An antibody Fv against a Myxococcus AMIN domain-containing protein

The starting design was an antibody Fv set against a largely loop-built site on an AMIN domain-containing protein from Myxococcus. Every structure and every verdict on binding here came from computation, and none from experiment. HC and LC mark the binder's heavy and light chains, each numbered sequentially rather than by an antibody convention.

Target sequence: MEPSRQGGASSDVTVSSRRKTLTLVGFQPQASASRVFVRTNEPVSYSVSEQGRVVVLELENTRVDSSNNTLPLDTSFFASPVLRVDPSASGRDVRITIQLRQATPFQARQEGNVISLDFQRTGR

Starting design: VH: EVQLVESGGGLVQPGGSLRLSCAASGFTLSTYYMHWVRQAPGKGLEWVAYILARSGSTDYADSVKGRFTISADTSKNTAYLQMNSLRAEDTAVYYCARGPDEGLSRFKGLLPYWGQGTLVTVSS VL: DIQMTQSPSSLSASVGDRVTITCRASQDISNKLAWYQQKPGKAPKLLIYSASYLASGVPSRFSGSGSGTDFTLTISSLQPEDFATYYCQQSLETPVTFGQGTKVEIK

Here is the predicted structure of the unmutated complex.
């Protein structure tokens, strides 16, 4: 029994027991939010934790694809609370470390193979 | 702290050569799009070239193709612009600029960080 | 190459004025347009990317609009520190190209 996911992750997502692969790490500025998103080859179980200015997305039973699509992202030039996104292997899991300018509210969602974290724009 | 320090500018006769250097600190140069942009006295901005050192990807403005070569030495965290067959119209302040990192390649032409510039004067 | 045409080449304005600068691309560049500010003796500073999004640290009095071939930079209430030269730049493809610049001067 996993603790609740932030943002009430979709209950329609079926997760297999197969080892999954993180295939994409992305960032998209939006009008009202800044989105960090990841794509896997099939749906994964995940958890999100927050401590200060760091948000950690853990992807269960997942490895990092060694392609150019999973590189760290330096997002510091955007008018965004997000400064940097760093994927790394963590045992049998993947850890996505998201560094923020300031502690910032966000909503997490999963739609099939994509997990998104939408951080509120500071507007400042 | 991100810093870009250009050097190597000076006075040179037409037909001569110079090599400009852009010493980078506060980041790993090889994973960022690095650019040269020049500005003739009293004139506008003209993009010159880029390099993404990790992939070897480069491109040049038509006005300098065949005469200028952009390169990088990742062990020194430094980008270079070799300028050959210099002409009076190459007289300009040459800026080094850091674009986005490789993970944000759709923004590769954006230039959020600039050095202070180095003056090249081509005159007899 | 994609040519960028700015207008006007210069303008005079007073503190508090609303200032509008236009930029036209020689072909459709979608929203792949950036705006830069440059003060005398200084390197340019990124203001706006993707036609309408502010870069980090840029005051909200700056705004951008447009898509396709016609783009606008607006300063809603000109401040003393906004007297500078402004450049548009297409970011769709290399070679990267800039407009010729618009100098904003005190009236």

CDR-H3 lay along the target loop running from L71 to F78. HC E102 rested on target L71, HC L104 on L73 and HC F107 on F78, while HC P100, L110 and P112 gathered around F77. Target D74 formed a salt bridge with HC R98 and a hydrogen bond with HC Y32, and its backbone bonded to HC D101. HC Y113 hydrogen-bonded to target S76, and HC R106 to the backbone of F27 in a strand. LC Y49, a framework residue, lay against target P29 and F78, and LC S56 in CDR-L2 met F77 and R101. Each mutant was built on and compared with the reference, the best design up to that point.

1. LC Y49D+S56R scored above the starting design and became the reference. LC D49 kept the tyrosine's contact with target F78 but lost P29. LC R56 gave up the serine's hydrogen bonds to target R101 and the F77 backbone, and lay against R101, positive charge beside positive charge. Neither change looked favorable in itself. Nearby, however, LC Y53 gained hydrogen bonds to target S34 and the backbone of A79, which may have outweighed the losses. Neither substitution could be credited separately.

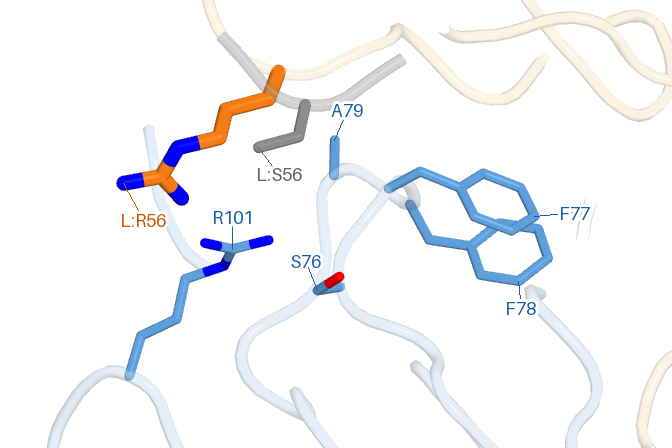
LC S56R beside target F77, F78 and R101, with the old side chain gray, the new one orange and the target's residues blue. Throughout, dashed lines are the polar contacts of just the one model drawn; some don't hold up in repeat predictions, and the text doesn't count them.

2. HC Y32F+F107W ranked far worse than the reference. The mutant could not be placed reliably on the target. Phenylalanine at HC 32, in CDR-H1, lacked the hydroxyl with which tyrosine could bond to target D74. Tryptophan at HC 107 brought a larger ring to the spot where phenylalanine had met target P29 and F78. A lost polar bond, crowding or both could have been responsible.

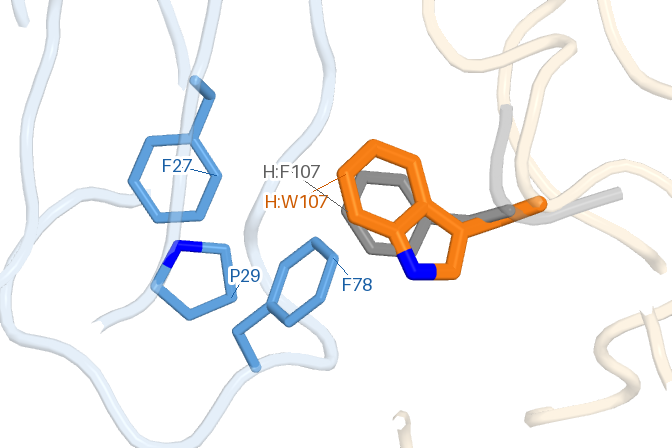
HC F107W with target F27, P29 and F78.

3. With HC L104I+R106G, the modelled interface deteriorated sharply, and no dependable binding geometry emerged. HC L104 had lain against target L73, and isoleucine, though equally hydrophobic, branches closer to the backbone and fills a different space. Glycine at HC 106 removed the arginine that had bonded to the target F27 backbone, and may also have loosened CDR-H3.

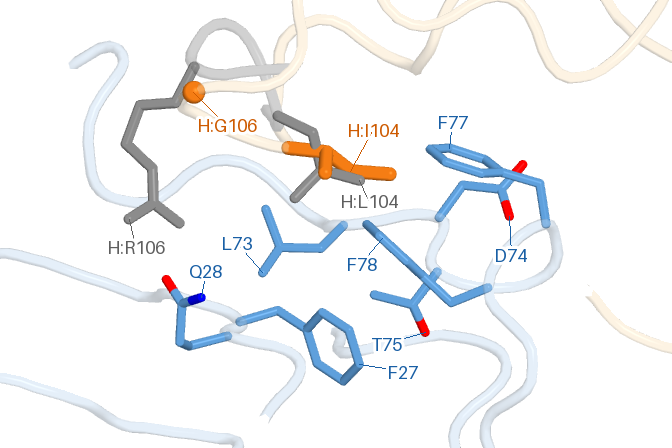
HC L104I+R106G laid onto the reference pose, near target F27, L73, T75 and F77.

4. HC E102L+G103K was predicted to weaken binding greatly. HC E102 had rested on target L71, and HC G103 had only grazed L71, P72 and L73. Leucine might seem a natural partner for L71, but the pair also turned an acidic stretch of CDR-H3 basic and put a long side chain where there had been none. The mutant's placement was too uncertain to show which change mattered.

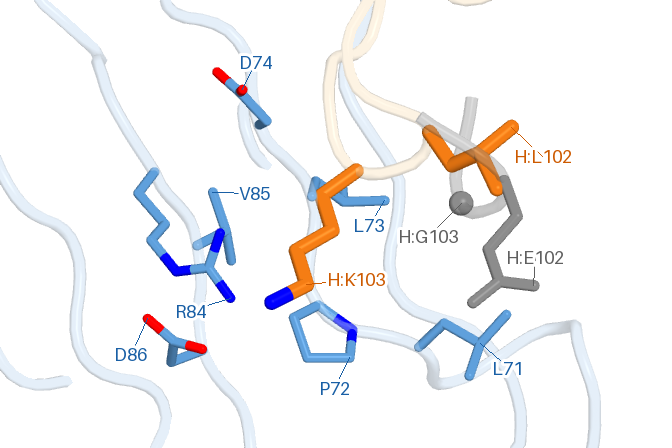
HC E102L+G103K superimposed on the reference pose, with target L71, P72, L73 and R84.

5. HC D101F+LC D49V scored far below the reference. HC D101 had fitted against target L73 and D74 and hydrogen-bonded to the D74 backbone, while LC D49 had touched F78. A phenyl ring is much bulkier than aspartate and cannot take over a carboxylate's hydrogen bonding, which offered one plausible explanation. With no trustworthy model of the complex, the effect of the valine remained unknown.

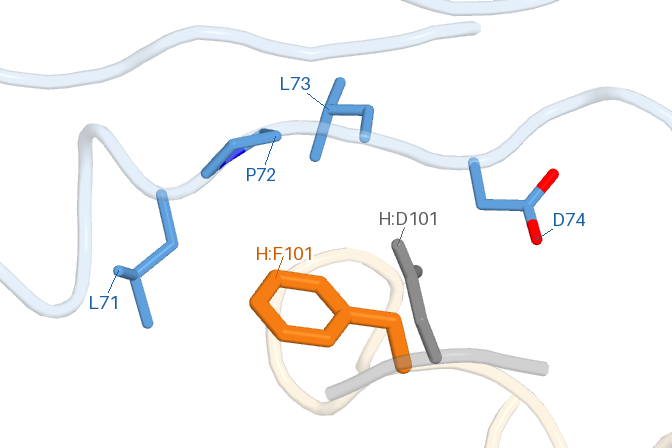
HC D101F next to target L71, P72, L73 and D74.

6. HC L104R ranked much worse, this time as a single substitution. The leucine had made a nonpolar contact with target L73, and the arginine mutant found no convincing way to sit on the target. A long, charged side chain was probably costly to take out of water and press against this hydrophobic part of the loop.

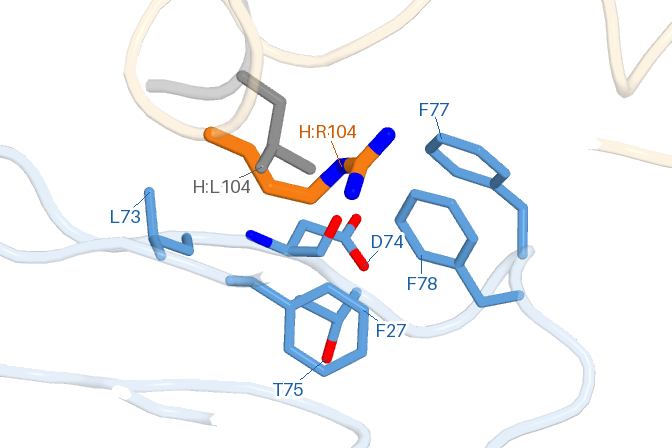
HC L104R overlaid on the reference pose, among target L73, T75, F77 and F78.

7. The modelled interface deteriorated severely with HC D101R+LC S50M, leaving the arrangement of the complex in doubt. Arginine at HC 101 might have been expected to pair with target D74, but the aspartate's hydrogen bond had been to that residue's backbone, and a long donor is a poor replacement for a short acceptor. Methionine added bulk in CDR-L2 where LC S50 had merely brushed target P29, and may have shared the blame.

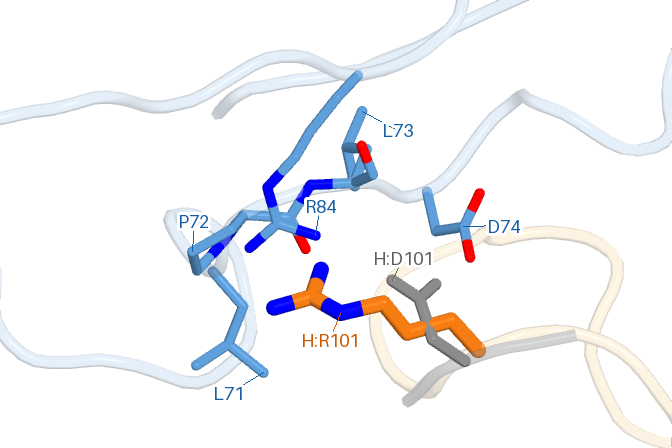
HC D101R placed on the reference pose, near target L73, D74 and R84.

8. HC F107L was predicted to weaken binding, though less drastically. Leucine still touched target F78 but no longer reached P29, and neighboring HC R106 lost its hydrogen bond to the target F27 backbone. A new backbone hydrogen bond between LC R56 and target F77 did not make up the difference. The broad, flat phenyl ring apparently covered this surface better than a smaller aliphatic group.

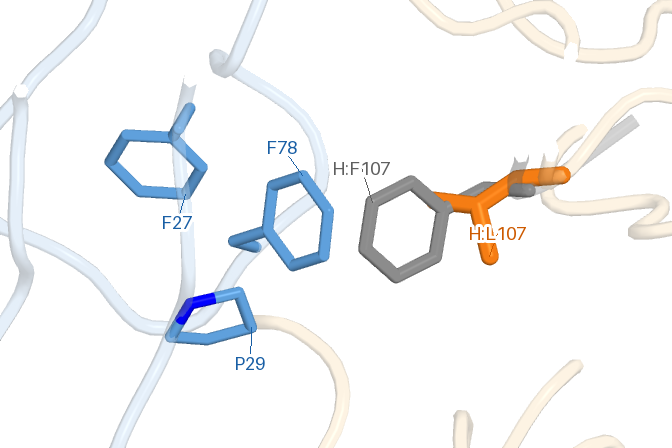
HC F107L facing target F27, P29 and F78.

9. LC D49F improved the modelled interface and was carried forward. Aspartate had touched only target F78, whereas phenylalanine lay against both F77 and F78, replacing a charge beside aromatic rings with a chemically similar surface. The salt bridge from HC R98 to target D74 and the hydrogen bond from HC Y113 to S76 returned, and LC R56 bonded backbone to backbone with F77. HC Y113 lost contact with target F77, and LC Y53 its bond to S34. The gain belonged to this one substitution, and probably reflected both local packing and a resettling of the wider interface.

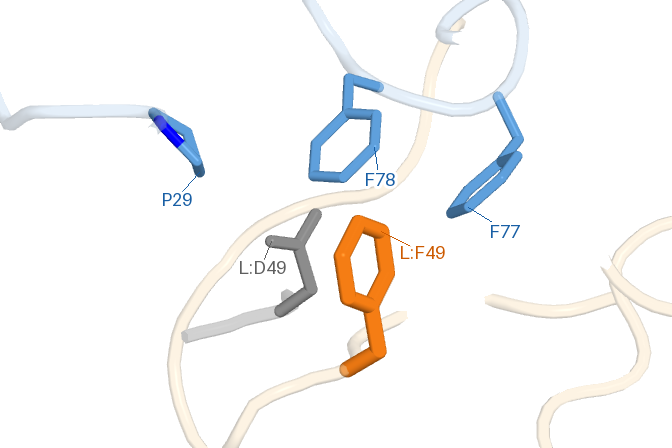
LC D49F with target P29, F77 and F78.

10. HC D101Q+LC F49Y scored well below the new reference and gave no credible docking arrangement. Glutamine can still hydrogen-bond, but it is longer than aspartate and uncharged, so it may have fitted poorly against target L73 and D74. Tyrosine added a hydroxyl to the ring that had met target F77 and F78. Because the starting design had accommodated LC Y49, suspicion fell more on HC 101, although that substitution was not tested alone.

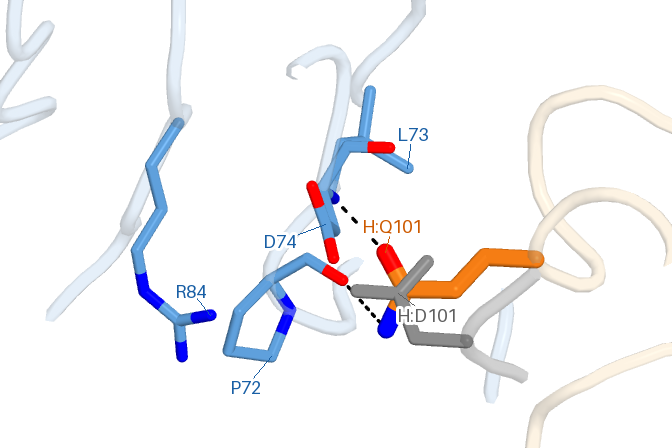
HC D101Q near target P72, L73, D74 and R84.

11. LC R56S+E93S was predicted to strengthen binding, and the mutant became the reference. Restoring serine at LC 56 removed the like-charge encounter with target R101 and put a hydrogen bond in its place. The serine also nestled against target F77 and kept the backbone bond to it, while LC L54 gained a backbone bond to target A79. LC 93, in CDR-L3, had no lasting target contact as either glutamate or serine. The contacts thus pointed to LC 56, but an indirect effect of removing the acid could not be excluded.

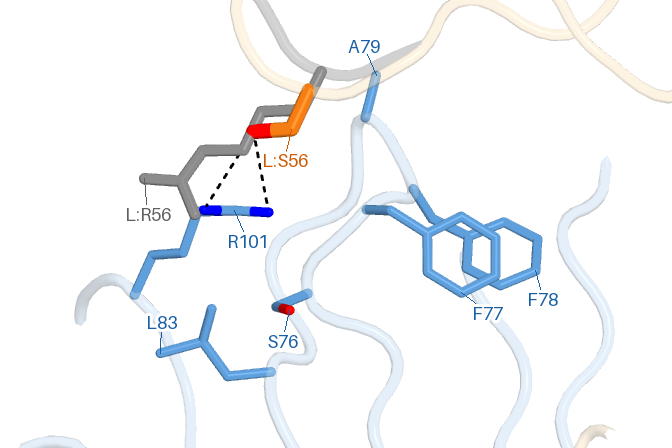
LC R56S alongside target F77, A79 and R101.

12. HC E102W+LC S56T ranked far worse, with no reliable pose to inspect. Tryptophan put a large, rigid ring where glutamate had rested on target L71. Threonine retained a hydroxyl at LC 56 but added a methyl group near target F77 and R101. Since arginine had been accommodated at LC 56, size alone there was an unlikely explanation, though branching could have mattered.

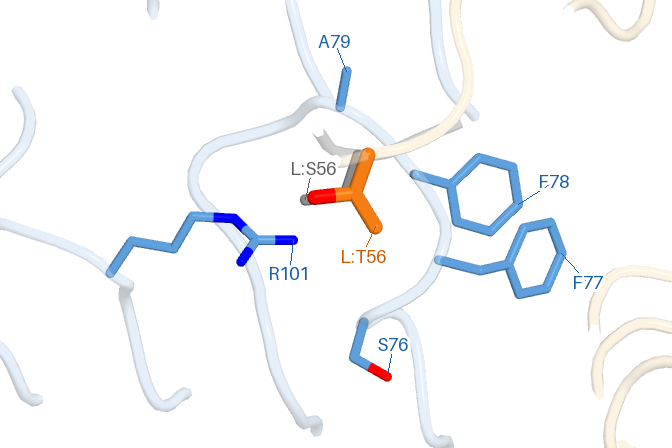
LC S56T with target S76, F77 and R101.

13. HC R98S on its own was predicted to weaken binding severely. The arginine, at the base of CDR-H3, had formed a salt bridge with target D74, and serine had neither the reach nor the charge to replace it. The mutant no longer settled into a well-defined complex. As earlier references had held their pose without a steady salt bridge, the arginine may also have supported the shape of CDR-H3 or the local charge balance.

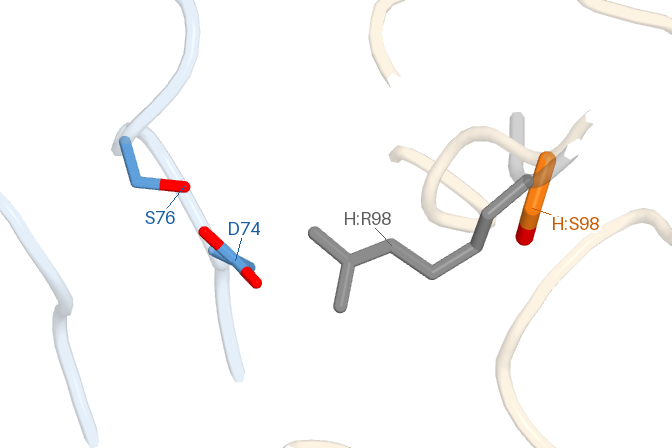
HC R98S mapped onto the reference pose, opposite target D74 and S76.

14. HC Y32V+G103H scored far below the reference. HC V32 lost the tyrosine's hydrogen bond and packing with target D74. HC H103 reached well beyond the glycine, touching target N68, L71 and L73 and bonding to the N68 backbone. HC T31 also gained target L71, HC F107 regained P29, and HC Y113 bonded to D74. Yet HC D101 lost its packing on target D74, HC E102 on L71 and HC L104 on T75. The new contacts seemed to come at the expense of the established fit of CDR-H3.

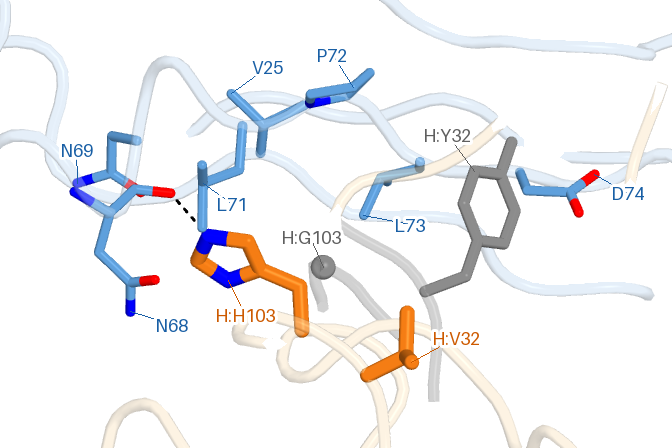
HC Y32V+G103H with target N68, L71, L73 and D74.

The best design overall was mutant 11, which ranked far better than the start and had a confidently predicted interface. Its only net substitutions were LC Y49F+E93S, since LC 56 had returned to serine and the heavy chain was unchanged.

Final design: VH: EVQLVESGGGLVQPGGSLRLSCAASGFTLSTYYMHWVRQAPGKGLEWVAYILARSGSTDYADSVKGRFTISADTSKNTAYLQMNSLRAEDTAVYYCARGPDEGLSRFKGLLPYWGQGTLVTVSS VL: DIQMTQSPSSLSASVGDRVTITCRASQDISNKLAWYQQKPGKAPKLLIFSASYLASGVPSRFSGSGSGTDFTLTISSLQPEDFATYYCQQSLSTPVTFGQGTKVEIK

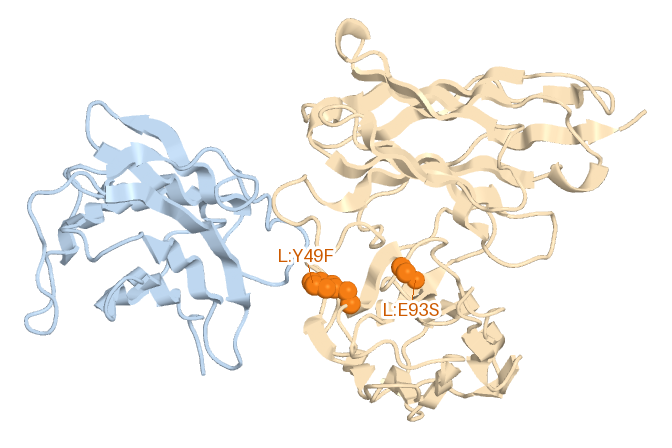
The final complex, with the target pale blue, the binder pale orange and the side chains that differ from the start as orange spheres.

The predictions favored a binder that surrounded the target's L73, F77 and F78 with nonpolar side chains while giving D74 polar partners. Single substitutions supported leucine over arginine at HC 104, phenylalanine over leucine at HC 107, phenylalanine over aspartate at LC 49, and arginine over serine at HC 98. HC P100, L110 and P112 completed the cover of target F77 but were never varied. Paired substitutions gave weaker support for keeping HC Y32 and D101 at target D74, HC E102 and G103 near L71, HC R106 at the F27 backbone, and a small, neutral hydroxyl at LC 56 opposite R101. The models argued against charge on the hydrophobic patch and, more tentatively, against a positive side chain beside target R101 or extra bulk at HC 101 to 103.